Changing a nanobody against a malonate decarboxylase acyl carrier protein

The target is the malonate decarboxylase acyl carrier protein from Lentisphaerota, or possibly one domain of it.

Target sequence: MEHLEYEFREAGGETKARQSYVLTGVVASGNLEVLMQPKNLEGGCRFVIDTAAKGFAASWQAVLMDFMARFRPANLLVEINDHAASPAVVSLRLDQAYELLTGK

Starting nanobody, numbered sequentially along the chain: EVQLVESGGGLVQPGGSLRLSCTTSTSLSAHTIVGWYRQAPGKQRELVASINRQGYILYADSMKGRFTISRDNARNTVFLEMNNLTTEDTAVYYCNALDRLTLDDFEQYWGQGTQVTVSS

Computed backbone of the complex, before any changes:
């Protein structure tokens, strides 16, 4: 089990949440659970990750950077419980959560 | 192959500041992430901060806002500004470049490291 915490301090974006939180996914082999919610972070975003797979910090950085580039979110707290999901599945769950949170 | 050269390390007193530089041998793609890691004696190497060419910046929570990463794309250089240093910041600081080759494949390149020592 590995625990990672990442902070994006500001990316110049905006998030208009339509709900107080979103919970997507499931903690099962090859999958992950994402809890996503608005939080006053001075325009930034914070990711808290618990993962069953060690040594993939580089993958997490790349996936999170891509998520930030796609949506330009702001004031977002994201908590992830991962059970060895692939980077593609992680990206899918993050996108699903954000789209549900904001209603697009 | 990408080559990374760090500079700017040295000896500094507690409360002081240092600016580290990492110069890459070539222009990097828009998706390449350049980051700073550090490794203190007896500890695992840990992320300090990273930045992509678009300017999105990721900080590891342990830095508590004392460090700032930036880049000068024209000079292929990434900087780490370290302020209010303490003895716990003593470590070898490594520059890293991370390329996402596919959705599931990544490649990393490391610099040689530069020593930062904070002591009275």
């Amino acid at each position: 089990m590995e625990h990672l915490e990442y902070e994006f301090r500001e990316a110049g974006g905006e998030t208009k949440a339509r709900q107080s939180y979103v919970l997507t996914g499931v903690v099962a082999s090859g999958n992950l659970e994402v809890l996503m919610q608005p939080k006053n972070l001075e325009g930034g975003c914070r990711f808290v990750i618990d993962t069953a797979a060690k040594g993939f910090a580089a993958s997490w950085q790349a996936v999170l950077m891509d998520f930030m580039a796609r949506f330009r979110p702001a004031n977002l707290l994201v908590e992830i419980n991962d059970h060895a999901a692939s980077p593609a599945v992680v990206s899918l769950r993050l996108d699903q959560a954000y789209e549900l949170l904001t209603g697009k | 192959e990408v080559q990374l050269v760090e500079s700017g390390g040295g000896l500094v007193q507690p409360g002081g500041s240092l600016r580290l530089s990492c110069t890459t041998s070539t222009s990097l793609s828009a998706h390449t992430i350049v980051g700073w890691y550090r490794q203190a004696p007896g500890k695992q190497r840990e992320l300090v901060a990273s930045i992509n060419r678009q300017g999105y910046i990721l900080y590891a929570d342990s830095m508590k806002g004392r460090f700032t990463i930036s880049r000068d794309n024209a000079r292929n250089t990434v900087f780490l500004e370290m302020n209010n240093l303490t003895t716990e910041d003593t470590a070898v600081y490594y520059c890293n470049a991370l390329d996402r080759l596919t959705l599931d494949d990544f490649e990393q390149y490391w610099g040689q490291g530069t020593q930062v020592t904070v002591s009275s």

All structures here are computed, and every verdict on binding is a prediction drawn from them, not a measurement.

The binder's Leu58, in CDR2, rests against the target's Tyr6 and Phe8. If the binder carried L58Q, would its binding get stronger? No, it is predicted to weaken greatly, and no reliable complex emerges. A polar amide is probably a poor substitute for a hydrocarbon beside two aromatic rings. The starting design remains the incumbent, the best so far.

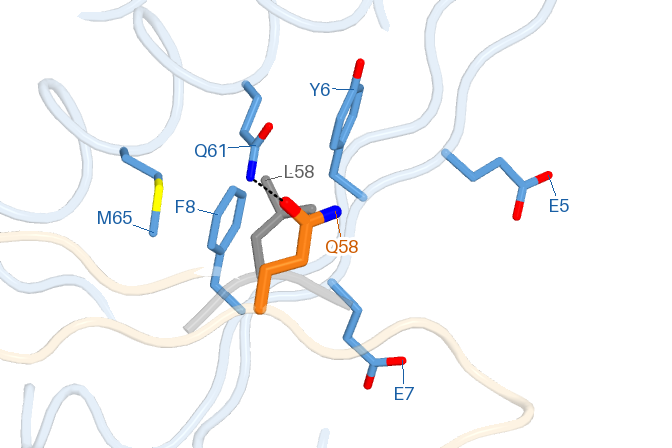
L58Q near the target's Tyr6 and Phe8, with the old side chain gray, the new one orange and target residues blue. Only one of the repeated predictions is pictured each time, with dashes for its possible hydrogen bonds; the text goes by what most predictions agree on, which may be fewer bonds.

Also in CDR2, Tyr56 lies against the target's Ala11, Met68 and Ala69. Is Y56R bad news for binding? Yes, the prediction is weaker binding. The arginine reaches the target's Phe8 and Met68, but it brings a positive charge close to the target's Arg72, and repulsion may contribute.

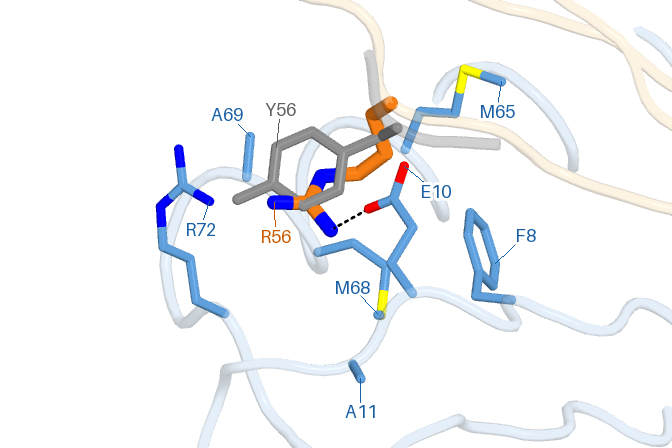
Y56R with the target's Phe8, Ala11, Met68, Ala69 and Arg72.

Take that same Tyr56 together with Leu103, a CDR3 residue touching the target's Ala88. What affinity change is expected for Y56L/L103P? An increase, so this variant becomes the incumbent. Leu56 settles against the target's Phe8, Met65 and Met68, while Pro103 keeps the Ala88 contact. Leucine suits that greasy patch and proline may stiffen the loop, but neither change can be credited alone.

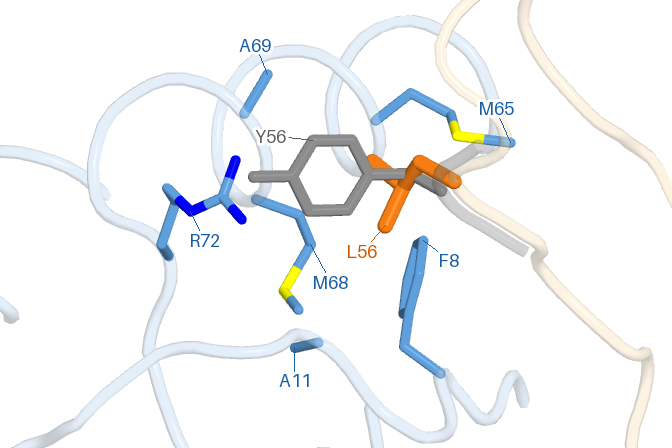
Y56L with the target's Phe8, Met65, Met68 and Ala69.

Leu58 now touches the target's Tyr6, Phe8 and Gln61, and the binder's Asp104 hydrogen-bonds to the backbone of Ala88. Does L58V/D104M gain or lose affinity against the incumbent? It is predicted to lose a great deal. Val58 still meets both rings, but Met104 finds no stable partner, and neighboring CDR3 residues lose contacts with the target's Pro87, Ala88 and Ser91. Removing the aspartate may unsettle that loop, though the shorter valine could share the blame.

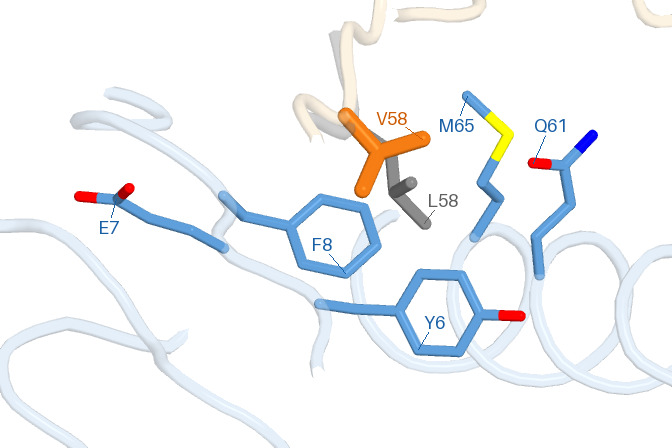
L58V with the target's Tyr6, Phe8, Gln61 and Met65.

The binder's Arg100 forms a salt bridge with the target's Asp66 and a hydrogen bond with Ser91. Would changing it along with Leu58, in L58A/R100G, strengthen binding? No, modelled binding weakens. Ala58 retains only the target's Phe8, and Gly100 has no lasting contact. New contacts appear elsewhere, but apparently do not make up for trimming two interface side chains.

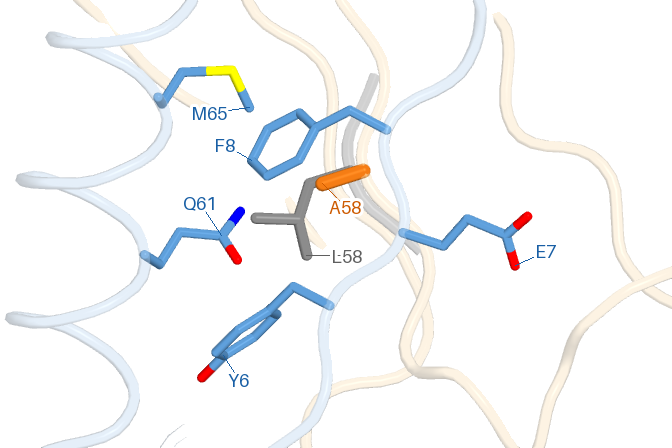
L58A with the target's Tyr6, Phe8 and Gln61.

In CDR3, Leu98 sits against Ala58 and Gln61 on a target helix. Is L98R bad news? Yes, the predicted loss is large, and the binder has no dependable placement. The likely difficulty is fitting a long, charged side chain where leucine covered an uncharged surface.

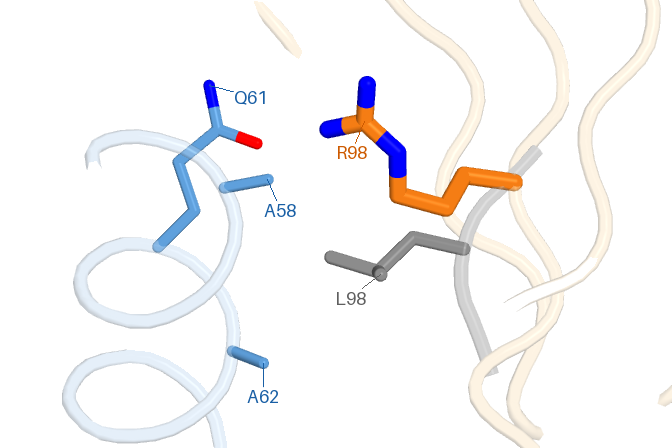
L98R near the target's Ala58, Gln61 and Ala62.

The incumbent's Leu56 contacts the target's Phe8, Met65 and Met68. What should we expect of L56R? A large decrease in computed affinity. The arginine keeps both methionine contacts and even forms a salt bridge with the target's Glu10, though it leaves Phe8. Arginine has now fared worse here than both tyrosine and leucine, which suggests that this patch prefers an uncharged, hydrophobic partner.

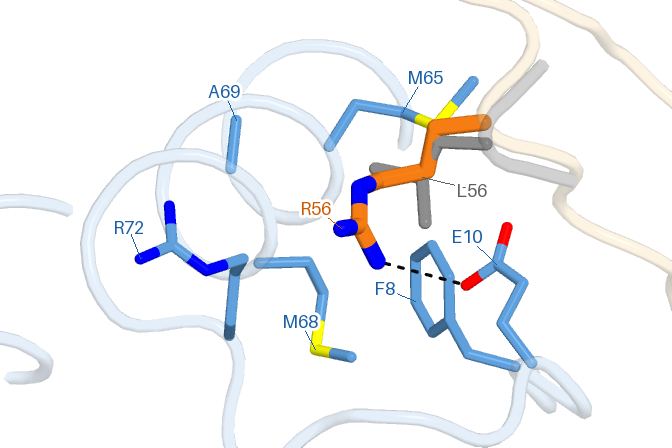
L56R with the target's Phe8, Glu10, Met65 and Met68.

The binder's Ile51 only grazes the target's Met65, while Tyr59 makes a backbone-to-backbone hydrogen bond with Glu7. Does I51T/Y59H gain or lose affinity? Neither: predicted affinity is about the same, and the incumbent stays. Thr51 remains peripheral, and His59 keeps the backbone bond while touching the target's Arg9. The binder's Ile57 gains contacts with Arg9 as its Asp61 loses some with Glu5, so the shifts may cancel.

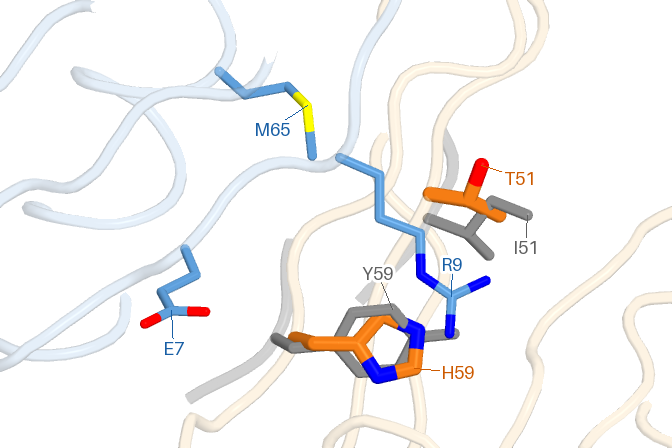
I51T/Y59H with the target's Glu7, Arg9 and Met65.

Return to Leu58, against the target's Tyr6, Phe8 and Gln61. Would L58M make binding stronger? Yes, according to the prediction, and this variant becomes the incumbent. Met58 keeps all three partners and adds the target's Leu64. Its longer, flexible, nonpolar chain probably reaches further between strand and helix, and here the gain belongs to a single change.

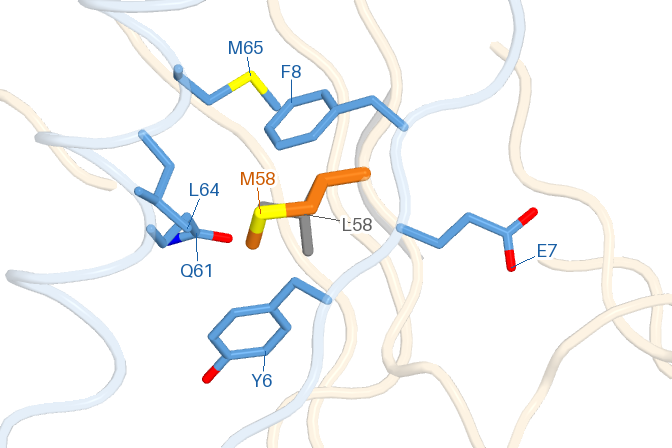
L58M with the target's Tyr6, Phe8, Gln61 and Leu64.

Ile33 in CDR1 touches the target's Gln61, Ala62 and Met65, and Phe106 in CDR3 touches Ser59, Ala62 and Pro87. Is I33L/F106Y bad news? Yes, modelled binding falls sharply. Leu33 keeps the same partners, but Tyr106 loses Pro87, and the binder's Met58 and Arg100 lose Leu64 and Ser91 respectively. A snug interface may not tolerate an added hydroxyl or altered branching, though we cannot say which matters.

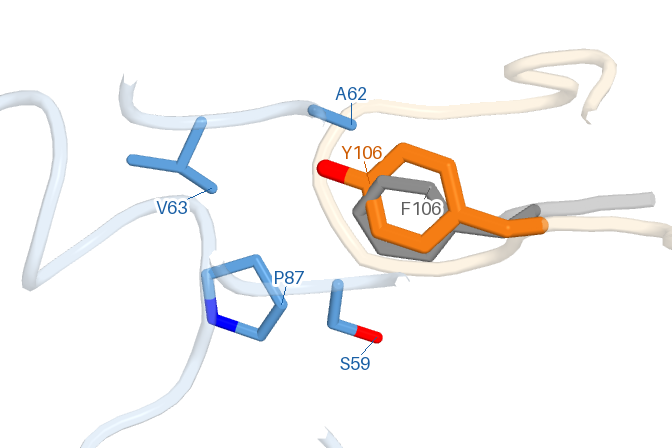
F106Y with the target's Ser59, Ala62 and Pro87.

The binder's Ser50 hydrogen-bonds to the target's Gln61, while Arg100 engages Ala62, Asp66, Ser91 and the Pro87 backbone. What is expected for S50D/R100Q? A steep drop in affinity, with no convincing bound arrangement. Aspartate may bury an unpaired charge, and glutamine cannot form the salt bridge to Asp66. Either could account for it.

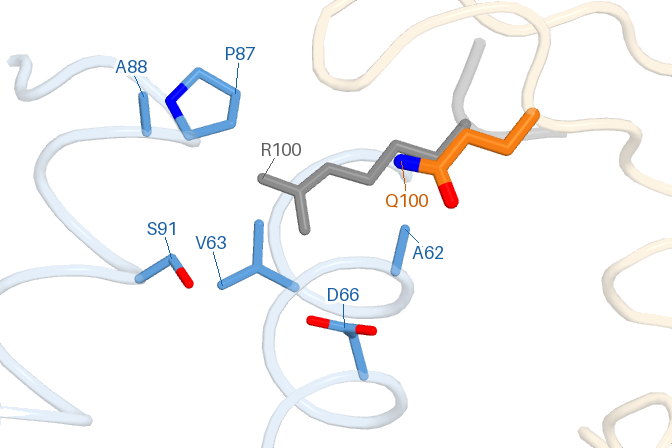
R100Q near the target's Asp66, Pro87 and Ser91.

Met58 lies among the target's Tyr6, Phe8, Gln61 and Leu64, and the binder's Asp104 holds the Ala88 backbone. Does M58R/D104M gain or lose? It loses heavily in the prediction, and the complex cannot be placed with confidence. Arginine has length, but its charge probably suits that mostly nonpolar pocket badly. The loss of Asp104 may add to the damage.

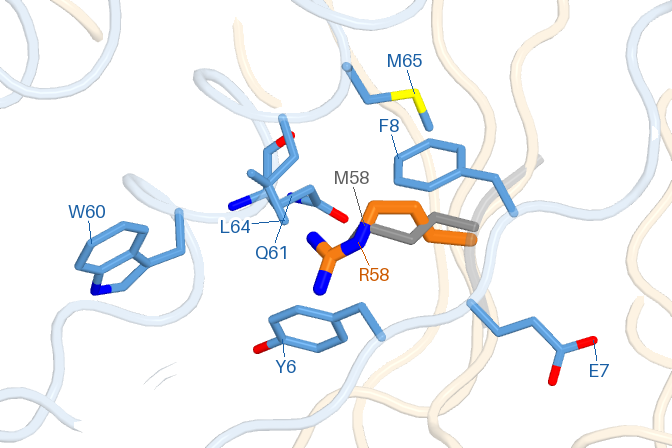
M58R laid onto the earlier design's pose, near the target's Tyr6, Phe8, Trp60 and Leu64.

The binder's Gly35 has no regular target contact, and Pro103 touches the target's Ala88. Would G35Y/P103L tighten binding? No, it is predicted to become much weaker, with no trustworthy docking. Leucine at 103 was compatible with the starting complex, so suspicion falls on the tyrosine, which may not fit where glycine stood. That remains an inference.

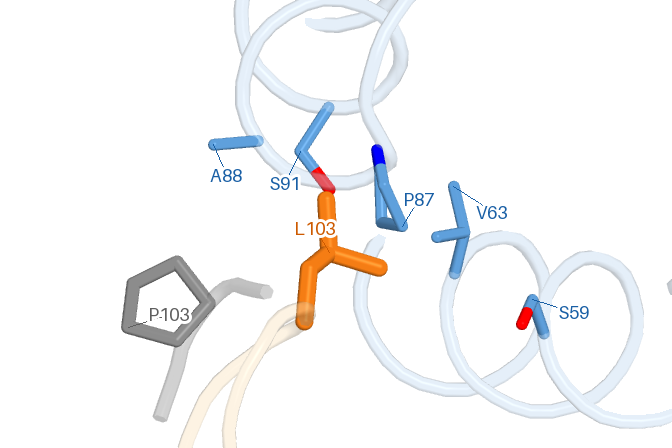
P103L laid onto the earlier design's pose, near the target's Pro87, Ala88 and Ser91.

Gln108 in CDR3 just brushes the target's Ala58. Is Q108D bad news? Yes, predicted binding declines. Asp108 makes no persistent contact with the target, but so little was there before that the contacts do not explain the result.

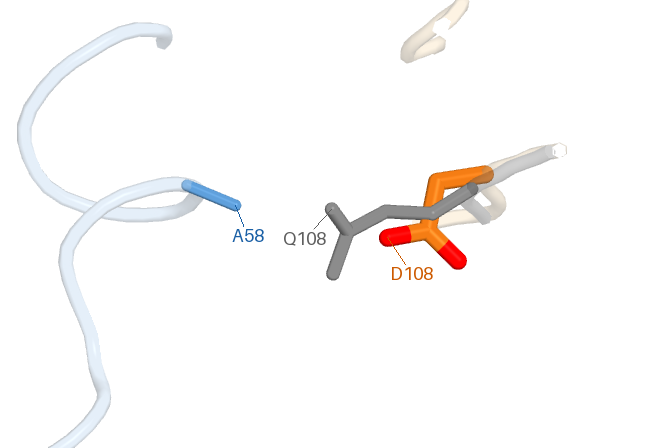
Q108D near the target's Ala58.

Consider Ile33 again, on the target's Gln61, Ala62 and Met65, and Tyr59, which bonds to the Glu7 backbone and touches Arg9. What do we expect from I33V/Y59D? A large decrease in affinity. Asp59 keeps the backbone bond and gains a salt bridge with Arg9, but Val33 loses Ala62. The binder's Leu56 also comes away from Phe8 and Met65, and its Met58 from Leu64. An added charge pair apparently does not compensate for the looser packing.

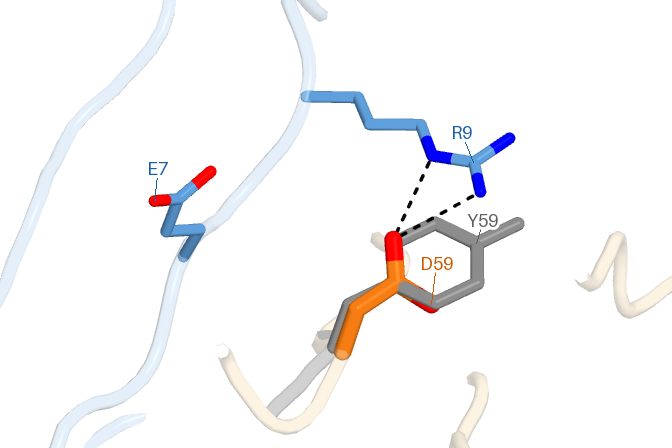
Y59D with the target's Glu7 and Arg9.

In CDR2, Asn52 hardly touches the target's Met65, and Gly55 has no consistent contact. Does N52S/G55N gain or lose affinity? It is predicted to gain, and becomes the incumbent. Neither new side chain adds a contact. Instead, the binder's Ile57 pairs its backbone with the target's Arg9, and its Tyr37 bonds to the Ala58 backbone, while Ile33 and Leu56 give up some packing. The loop may be reshaped, but the contacts offer no clear explanation.

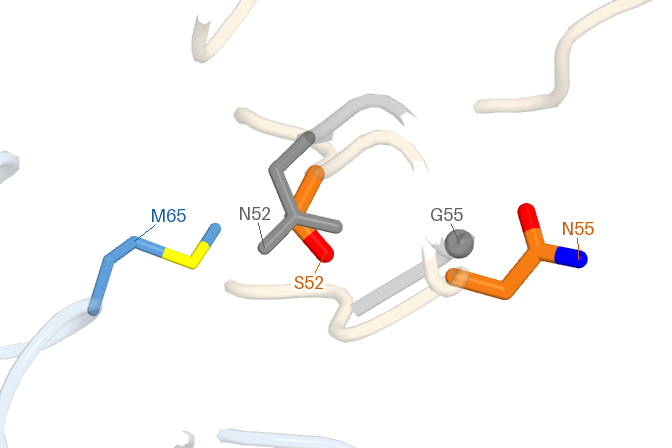
N52S/G55N near the target's Met65.

Leu98 now rests on the target's Ala58 and Ala62, and Phe106 on Ser59, Ala62 and Pro87. Would L98I/F106K strengthen binding? No, the computed binding is weaker. Ile98 trades Ala62 for Gln61, Lys106 makes only a hydrogen bond to Ser59, and the binder's Arg100 loses its bonds to Pro87 and Ser91. Losing the ring's broad nonpolar cover is a plausible cause, though the isoleucine may contribute.

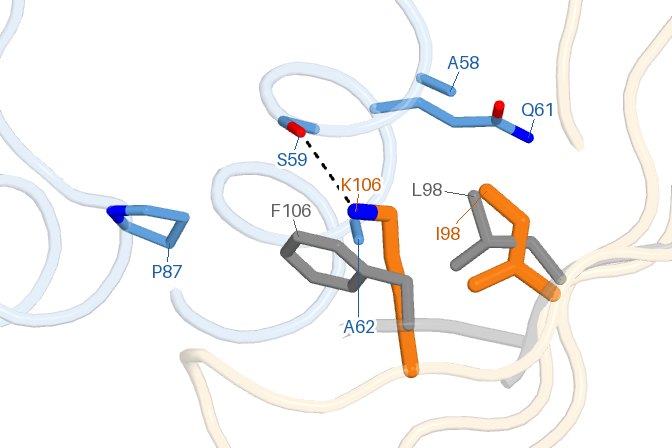
L98I/F106K with the target's Ala58, Ser59, Gln61, Ala62 and Pro87.

Tyr59 pairs with the target's Glu7 backbone, and Arg100 links Asp66, Ser91 and the Pro87 backbone while lying near the like-charged Arg70. Is Y59Q/R100W bad news? Yes, the predicted loss is severe. Gln59 preserves the backbone bond, whereas Trp100 merely leans on the target's Ala62 and Asp66. The missing salt bridge and hydrogen bonds are the likelier cause, although this pair does not isolate them.

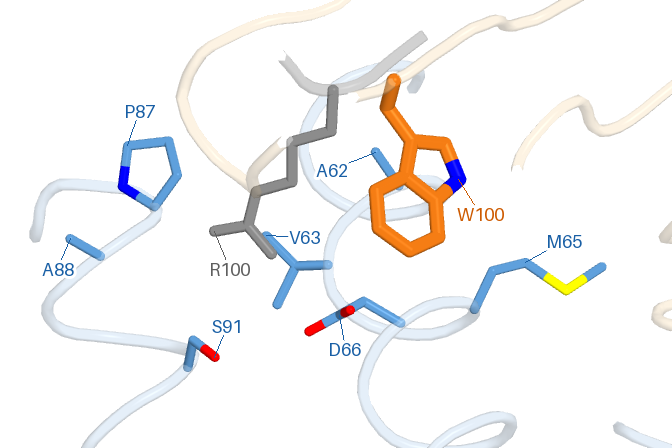
R100W with the target's Ala62, Asp66, Pro87 and Ser91.

The best design overall carries N52S/G55N/Y56L/L58M/L103P. It has a confidently modelled interface and is predicted to bind far better than the start.

Final sequence: EVQLVESGGGLVQPGGSLRLSCTTSTSLSAHTIVGWYRQAPGKQRELVASISRQNLIMYADSMKGRFTISRDNARNTVFLEMNNLTTEDTAVYYCNALDRLTPDDFEQYWGQGTQVTVSS

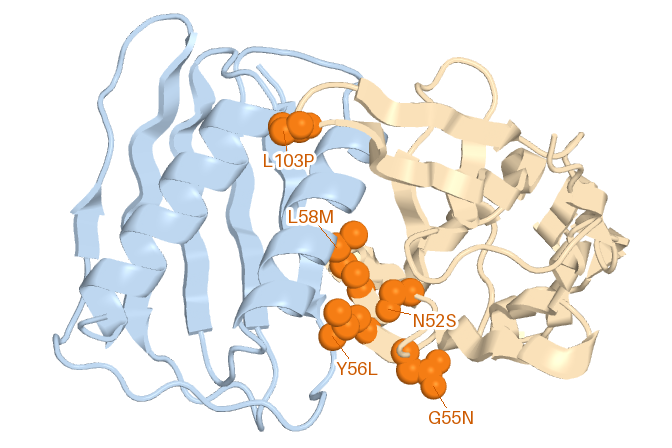
The final complex, with the target pale blue, the binder pale orange and the side chains that differ from the start as orange spheres.

So what does this target want from a binder? The predictions favor nonpolar CDR2 side chains across its strand and helix: methionine at binder position 58, reaching Tyr6, Phe8 and Leu64, and leucine at 56, near Met68. Beside them, the backbones of binder residues 57, 59 and 61 pair with the target's Arg9, Glu7 and Glu5. Along the target helix from Ala58 to Met65, the predictions favor keeping the binder's Ile33, Leu98 and Phe106 for packing, with Tyr37 and a small, neutral Ser50 at Gln61.

Charge is favored where it has specific partners, with the binder's Arg100 at the target's Asp66 and Ser91, and its Asp104 at Ser86 and Ala88, next to Pro103. The evidence for these, as for positions 33, 50 and 106, comes from paired changes. The predictions argue against arginine at binder positions 56, 58 and 98, glutamine at 58, aspartate at 108 and probably bulk at 35, and against giving up hydrophobic packing for a new salt bridge.